# An antibody Fv against a helical face of MazG

A protein surface that mixes charged and oily side chains poses an awkward problem: a binder must cover the hydrocarbon without leaving charges stranded away from water. This largely helical site, on the bacterial NTP pyrophosphohydrolase MazG putative catalytic core domain-containing protein, was such a surface. All structures and binding effects were computed, not measured.

Target sequence: MKRKEMEAIKFEEYLEVCYEDIKPYLLKELHDLRNRLIALPENSGDEKVMMLFEEVVKKINEIDQNKSIESRIDTEEREGLCDVLYALGNIVGLDAQTEYIDNWRTW

Starting Fv: VH: QVQLQESGAGLVKPSETLSLTCGVAGGSLSGLTVSWIRQPPGKGLEWIGEIDIDGFPYYNPSLKSRVTISVDTSKSQFSLKLSSVTAADTAVYYCARLSDDDSRPSAFDYWGQGTLVTVSS VL: DIQMTQSPSILSASVGDRVTITCRASQSVHKFLAWYQQKPGKAPTLVIYDASKLQSGVPSRFSGTESGTEFTLTISSLQPDDFATYYCQQGFSSPVTFGQGTKLEIK

The predicted pose of the binder on its target:
Amino acid sequence: MKRKEMEAIKFEEYLEVCYEDIKPYLLKELHDLRNRLIALPENSGDEKVMMLFEEVVKKINEIDQNKSIESRIDTEEREGLCDVLYALGNIVGLDAQTEYIDNWRTW
Amino acid sequence: QVQLQESGAGLVKPSETLSLTCGVAGGSLSGLTVSWIRQPPGKGLEWIGEIDIDGFPYYNPSLKSRVTISVDTSKSQFSLKLSSVTAADTAVYYCARLSDDDSRPSAFDYWGQGTLVTVSS
Amino acid sequence: DIQMTQSPSILSASVGDRVTITCRASQSVHKFLAWYQQKPGKAPTLVIYDASKLQSGVPSRFSGTESGTEFTLTISSLQPDDFATYYCQQGFSSPVTFGQGTKLEIK
């Protein structure tokens, strides 16, 4: 769904202020989410889309708790991550005003 | 100590559907992601797709129109179906676990033994 | 798709040699690079993950390094058990892709 719009999102721009030891893990999850959203049929419905977002946010929770990573998600990373996740969500028809990411994130 | 075991018919006729099962033993299904990977005789490895325990499959675009991957949690089994097979689908088929060590592992730390599927008249 | 290119295709060496196998990614895969050993008639076994981390049970003569999009597998003192085919694999972006393999043969 929405390949052209999805590919216009530049994840690195949302994570310019981000520690280098944690950034690759965050970028991998954002790339995986985008690929999965692009692969969904146009008629998949909001429930399936929402489940993909939930899964990615929970994987980011695990990254933030990973003891092998020195850095943690703080204010700048959180703001960037939320901004880019809502940008992807808006492209696929989710409503950022519901603050759906806050239901799952622990960062 | 997770163990993976492929099973299914070793011979499939052209135009029919290849069907395999990956049994999972010796570990928790929680957080498990399984990939199907194949290797034609004497050639390299090709990733077919993956599925997690929640049943979200993702397929290699090269095979997407012909492949279905599913999970049956009550049987601790993952399944692969590949439709409309030709001789080019002859390969050893593996199921492999994506490592759950460190949060976002990118490697397959357990592989089944593999099963050869031959597509022949 | 991210293409993984291995070199050399065939490497002849003697017991005790130091050997190096190279894998080059067509774009950044960050640290999400693994190395596998495969013997005839057997499944691949994981040797290195996250570009440089040694899998449990793998001898310490194996090591991995990264520089940009170039990755190396090094065996510091080749043993008889090390003659096999080696594959690199990127796990940063789907589809997951493997190098074409390097056959390490006895000289």

Binder residues are marked VH or VL, and numbering is sequential along each chain rather than by an antibody scheme. Each variant was made from, and compared with, the best design so far, called the incumbent.

## The CDR3 loops and CDR-H2

With glycine in place of VL Ser93, the variant came out far behind in the prediction. This CDR-L3 serine had only grazed target Asn35, and the mutant could not be placed reliably on the target. So small a contact hardly explained the loss, although glycine may have loosened the loop.

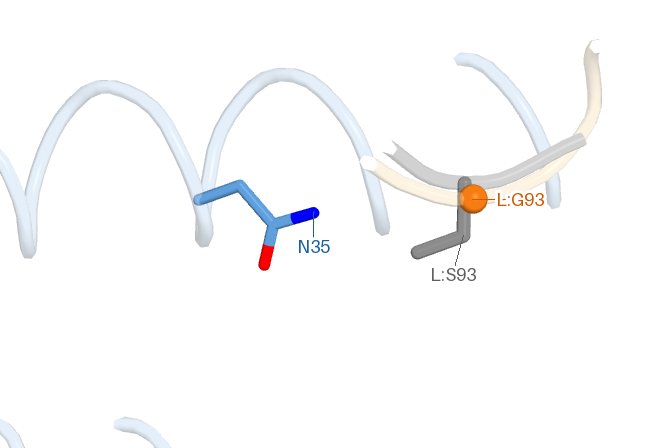
Glycine in place of VL Ser93, overlaid on the earlier pose near target Asn35, with the old side chain gray, the new orange and target residues blue. Dashes in these pictures mark polar contacts in a single prediction; the text follows the consensus of the predictions, so the two can differ.

Glycine in place of VH Arg104, in CDR-H3, left the prediction about level and was not kept. Arginine had formed a salt bridge with target Glu62 while lying against the like-charged Lys59, whereas glycine made no consistent contact. Losing an attraction and a repulsion together may have cancelled out.

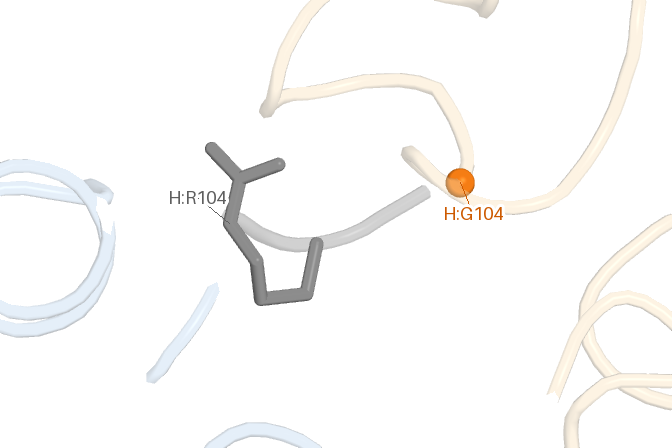
Glycine in place of VH Arg104, with the old binder overlaid on the new pose.

Leucine in place of VH Tyr58 made little predicted difference, so tyrosine stayed. This CDR-H2 position still touched target Asn35 and Arg36 but no longer Ala39, which also lost its backbone hydrogen bond with VH Lys64. VH Phe56 gained a backbone hydrogen bond to target Arg36, perhaps offset by two VH aspartates now lying near target glutamates.

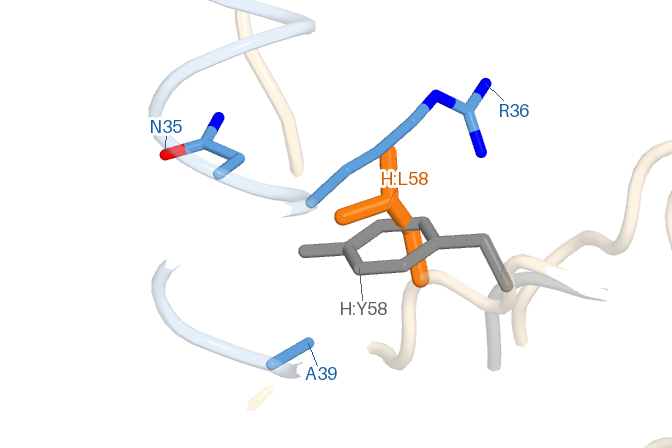
Leucine in place of VH Tyr58, beside target Asn35, Arg36 and Ala39.

Tyrosine in place of VH Glu50 came out behind in the prediction. The CDR-H2 glutamate had formed a salt bridge with target Arg36, and the variant had no dependable pose. A bulky, neutral ring probably could not replace that charge pairing.

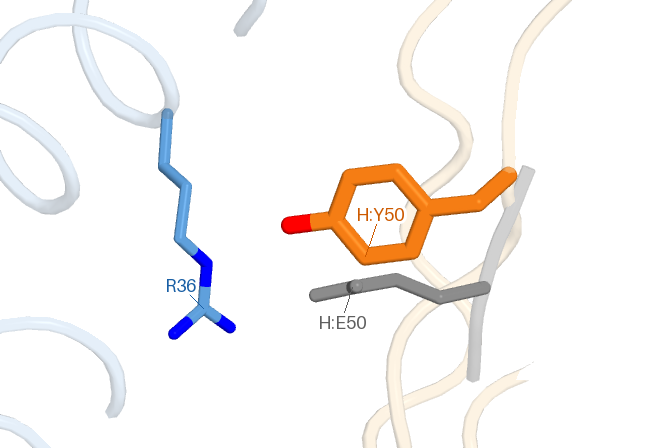
Tyrosine in place of VH Glu50, with target Arg36.

## CDR-L3 and its neighbouring loops

With leucine in place of VL Ser93, the modelled interface improved, and this variant became the incumbent. Where serine had brushed target Asn35, leucine rested against His31. Covering that ring with hydrocarbon plausibly outweighed the lost hydrogen bond from VH Lys64 to target Ala39.

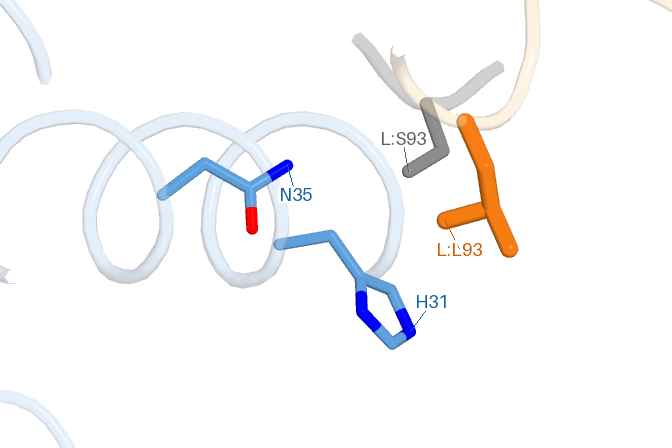
Leucine in place of VL Ser93, near target His31 and Asn35.

Next door, threonine in place of VL Ser94 left the modelled interface about as good and was not retained. Both residues only skimmed target Asn35, so the extra methyl group apparently found little to cover. Elsewhere, VH Asp102 stopped packing against target Asn66.

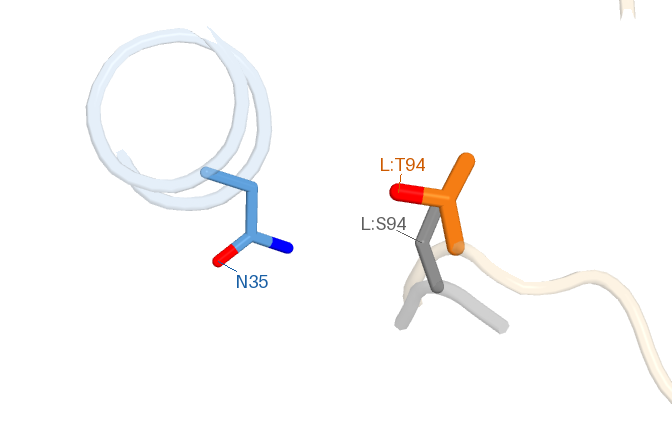
Threonine in place of VL Ser94, near target Asn35.

A variant combining tyrosine in place of VH Asp102 with isoleucine in place of VL Phe32 fell behind in the prediction. The Fv adopted a different pose, in which VH position 102 traded packing and a backbone hydrogen bond at target Asn66 for contact with Leu40. In CDR-L1, phenylalanine had covered target Pro24, Tyr25 and Lys28, while isoleucine found no lasting partner. Neither mutation could be blamed alone.

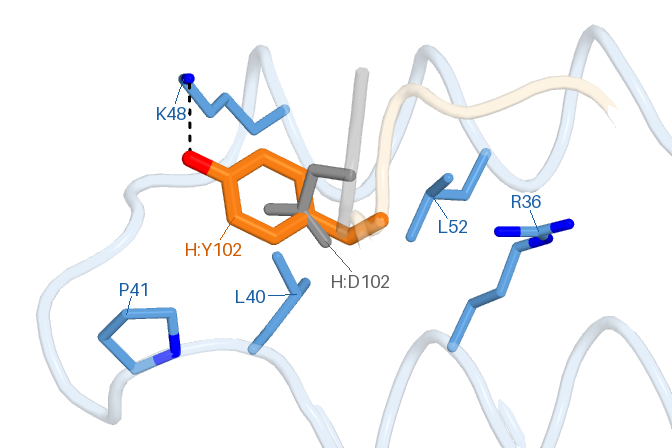
Tyrosine in place of VH Asp102, with the old binder overlaid on the new pose near target Arg36, Leu40, Pro41, Lys48 and Leu52.

Leucine in place of VL Phe92 made the modelled interface deteriorate sharply. The ring had lain against target Leu27, Lys28 and His31, and without it no trustworthy pose emerged. Because leucine is also hydrophobic, the ring's size and flatness probably mattered.

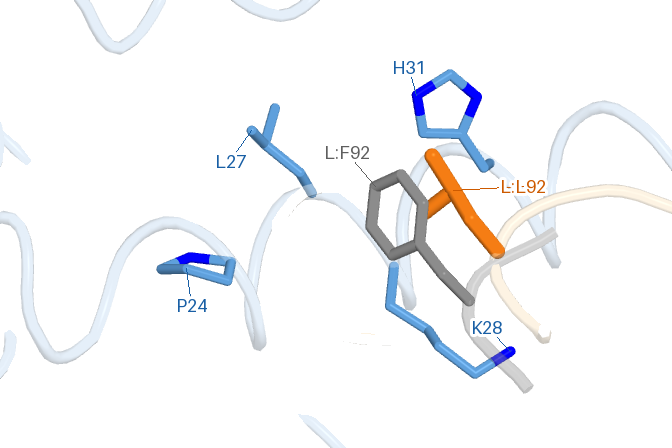
Leucine in place of VL Phe92, with target Pro24, Leu27, Lys28 and His31.

## Around target Lys28 and Asn35

Together, glycine in place of VH Arg104 and asparagine in place of VH Pro105 came out ahead in the prediction, and both joined VL Leu93 in the incumbent. The arginine had by then no stable contact, and glycine lightly touched target Tyr25 and Lys28. Proline's packing against Tyr25 gave way to a backbone hydrogen bond from asparagine to Lys28, which lost its bond to VL Gly91. VH Asp102 moved from target Asn66 to Ser68.

Adding glycine and removing proline both free a backbone, which may have let CDR-H3 settle differently. Glycine alone had been neutral, but in an earlier incumbent, so the credit belonged to the pair.

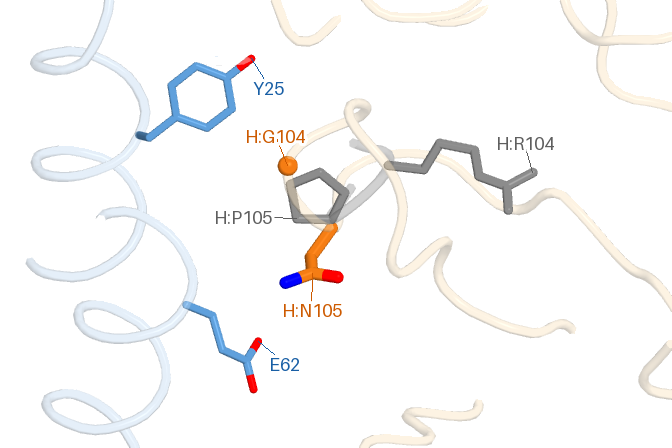
Glycine and asparagine in place of VH Arg104 and Pro105, with target Tyr25 and Glu62.

On this incumbent, threonine in place of VL Ser94 finished roughly even in the prediction, and serine remained. A backbone hydrogen bond to target Asn35 was replaced by another hydrogen bond to the same residue, apparently a fair exchange.

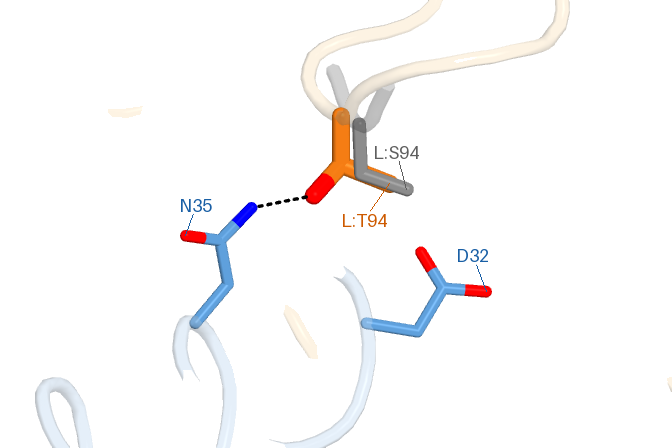
Threonine in place of VL Ser94, beside target Asp32 and Asn35.

Isoleucine in place of VH Tyr58 came out far ahead in the prediction and was carried forward. It kept the contacts with target Asn35 and Arg36 and added Asp32, while nearby VH Phe56 gained packing against target Arg36 and Leu40. The gain came despite VH Asp54 approaching the like-charged target Glu55 and VL Phe92 leaving target His31.

Leucine had been neutral here, so simply removing the ring seemed an insufficient explanation. Isoleucine branches closer to the backbone and may have fitted the helix better, though the two were tried in different incumbents.

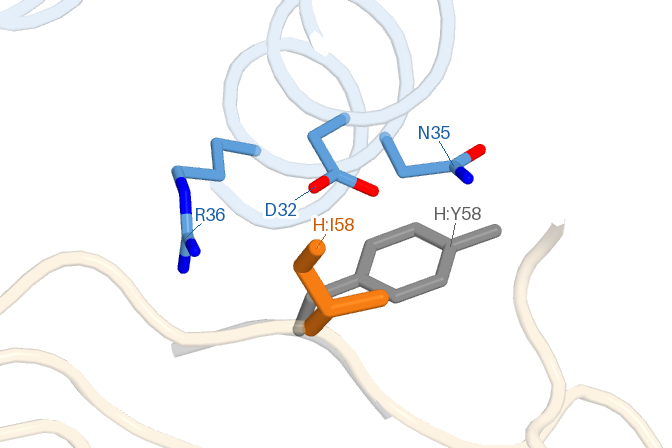
Isoleucine in place of VH Tyr58, with the old binder overlaid on the new pose near target Asp32, Asn35 and Arg36.

## The VL rings around target Pro24

Leucine in place of VL Phe92, tried on the updated incumbent, trailed far behind in the prediction. Phenylalanine had spanned target Pro24, Leu27 and Lys28, whereas leucine reached Lys28 and His31. VH Phe56 and Ile58 also lost packing against target Arg36 and Asp32, respectively, suggesting that this ring helped seat both chains.

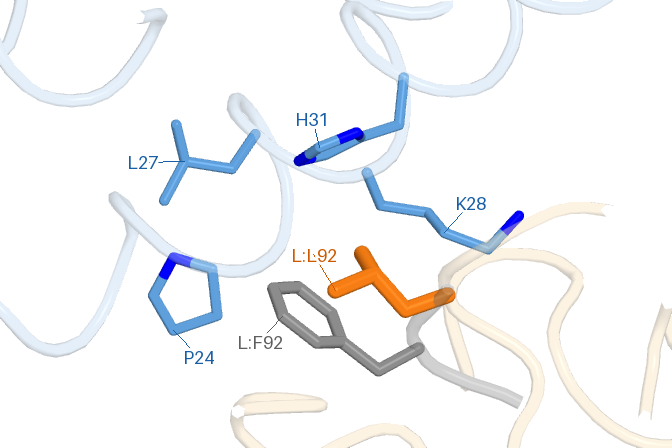
Leucine in place of VL Phe92, among target Pro24, Leu27, Lys28 and His31.

With aspartate in place of VL Phe92, the modelled interface deteriorated greatly. Of the ring's contacts, only a faint touch on target Lys28 survived. A carboxylate near lysine can look attractive, but it is costly to dehydrate and probably could not make up for the lost nonpolar surface.

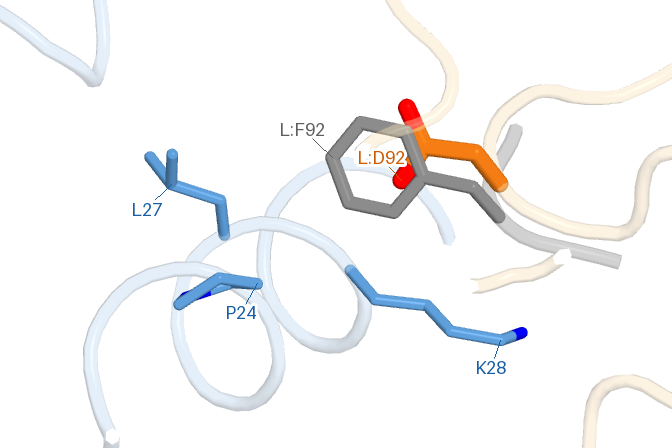
Aspartate in place of VL Phe92, with target Pro24, Leu27 and Lys28.

Methionine in place of VL His30 put the variant far behind in the prediction. The CDR-L1 histidine had leaned on target Pro24, but methionine met Lys58 in a different pose. A compact ring against proline may have fixed an orientation that a flexible chain could not.

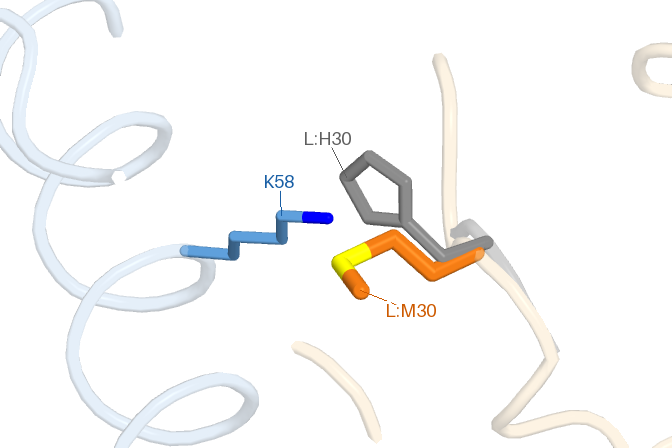
Methionine in place of VL His30, with the old binder overlaid on the new pose near target Lys58.

Given leucine in place of VL Phe32, the modelled interface deteriorated. Leucine touched the same target residues, Pro24, Tyr25 and Lys28, and changes elsewhere were mixed. VH Glu50 neared the like-charged target Asp32, while VH Asp52 paired with target Lys59 and VL Asp50 hydrogen-bonded to target Tyr25. The contacts did not clearly explain the loss, though a flat ring may have fitted more closely.

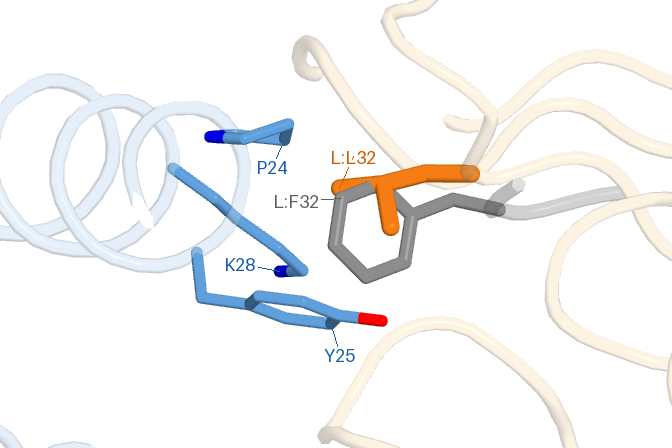
Leucine in place of VL Phe32, against target Pro24, Tyr25 and Lys28.

## Across CDR-L3 and CDR-H2

Valine in place of VL Ser94 came out behind in the prediction. Serine had sat at the fringe of target Asp32 and Asn35, and valine pressed against Asn35. Since similarly shaped threonine had been tolerated twice, this polar spot probably preferred a hydroxyl group.

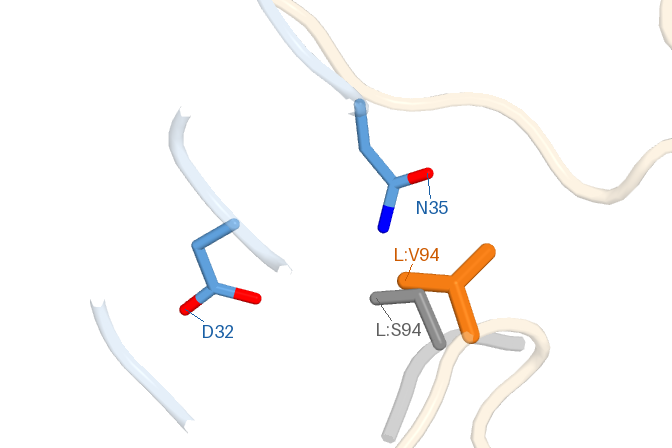
Valine in place of VL Ser94, beside target Asp32 and Asn35.

Pairing lysine in place of VH Asp52 with isoleucine in place of VL Phe92 made the modelled interface deteriorate severely. The charge reversal exchanged a salt bridge with target Arg36 for one with Glu55, and repulsion from Glu55 for repulsion from Lys59. Isoleucine kept target Lys28 and reached His31 but lost Pro24 and Leu27. The pose shifted, and VH Phe56 lost its backbone hydrogen bond to target Arg36 and its packing against Lys48. Earlier variants made the missing ring a likely contributor, but the lysine's own effect remained unknown.

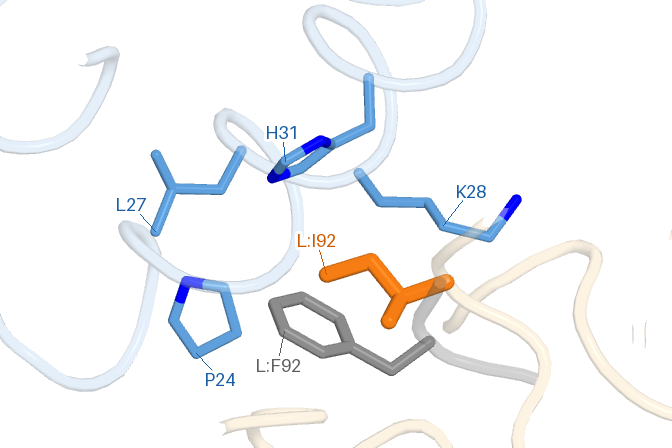
Isoleucine in place of VL Phe92, with target Pro24, Leu27, Lys28 and His31.

## The whole interface

The best design carried VL Leu93 with VH Ile58, Gly104 and Asn105. It came out far ahead of the start in the prediction, with a confidently modelled interface.

Final Fv: VH: QVQLQESGAGLVKPSETLSLTCGVAGGSLSGLTVSWIRQPPGKGLEWIGEIDIDGFPIYNPSLKSRVTISVDTSKSQFSLKLSSVTAADTAVYYCARLSDDDSGNSAFDYWGQGTLVTVSS VL: DIQMTQSPSILSASVGDRVTITCRASQSVHKFLAWYQQKPGKAPTLVIYDASKLQSGVPSRFSGTESGTEFTLTISSLQPDDFATYYCQQGFLSPVTFGQGTKLEIK

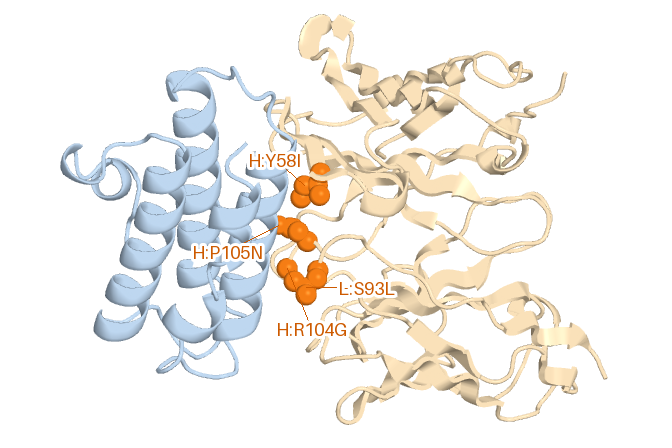
The final complex, with the target pale blue, the binder pale orange and the mutated side chains as orange spheres.

Around target Pro24, Tyr25, Leu27 and Lys28, the predictions favored rings at VL His30, Phe32 and Phe92, with hydrophobic VL Leu93 against target His31. Around target Arg36, they favored branched VH Ile58 and acidic VH Glu50. VH Asp52 added a second salt bridge there, and VH Phe56 covered target Leu40, Met51 and Leu52, although neither was varied alone. VH Gly104 and Asn105 were favored as a pair, perhaps through loop shape, since neither held a firm contact in the final model.

The predictions argued against trading the VL rings for aliphatic or charged side chains, placing glycine at VL position 93, losing the hydroxyl at VL position 94, or replacing the acid at VH position 50 with tyrosine. Overall, they favored a binder that laid rings and well-fitted hydrocarbon along the helix while keeping target Arg36 paired with negative charge.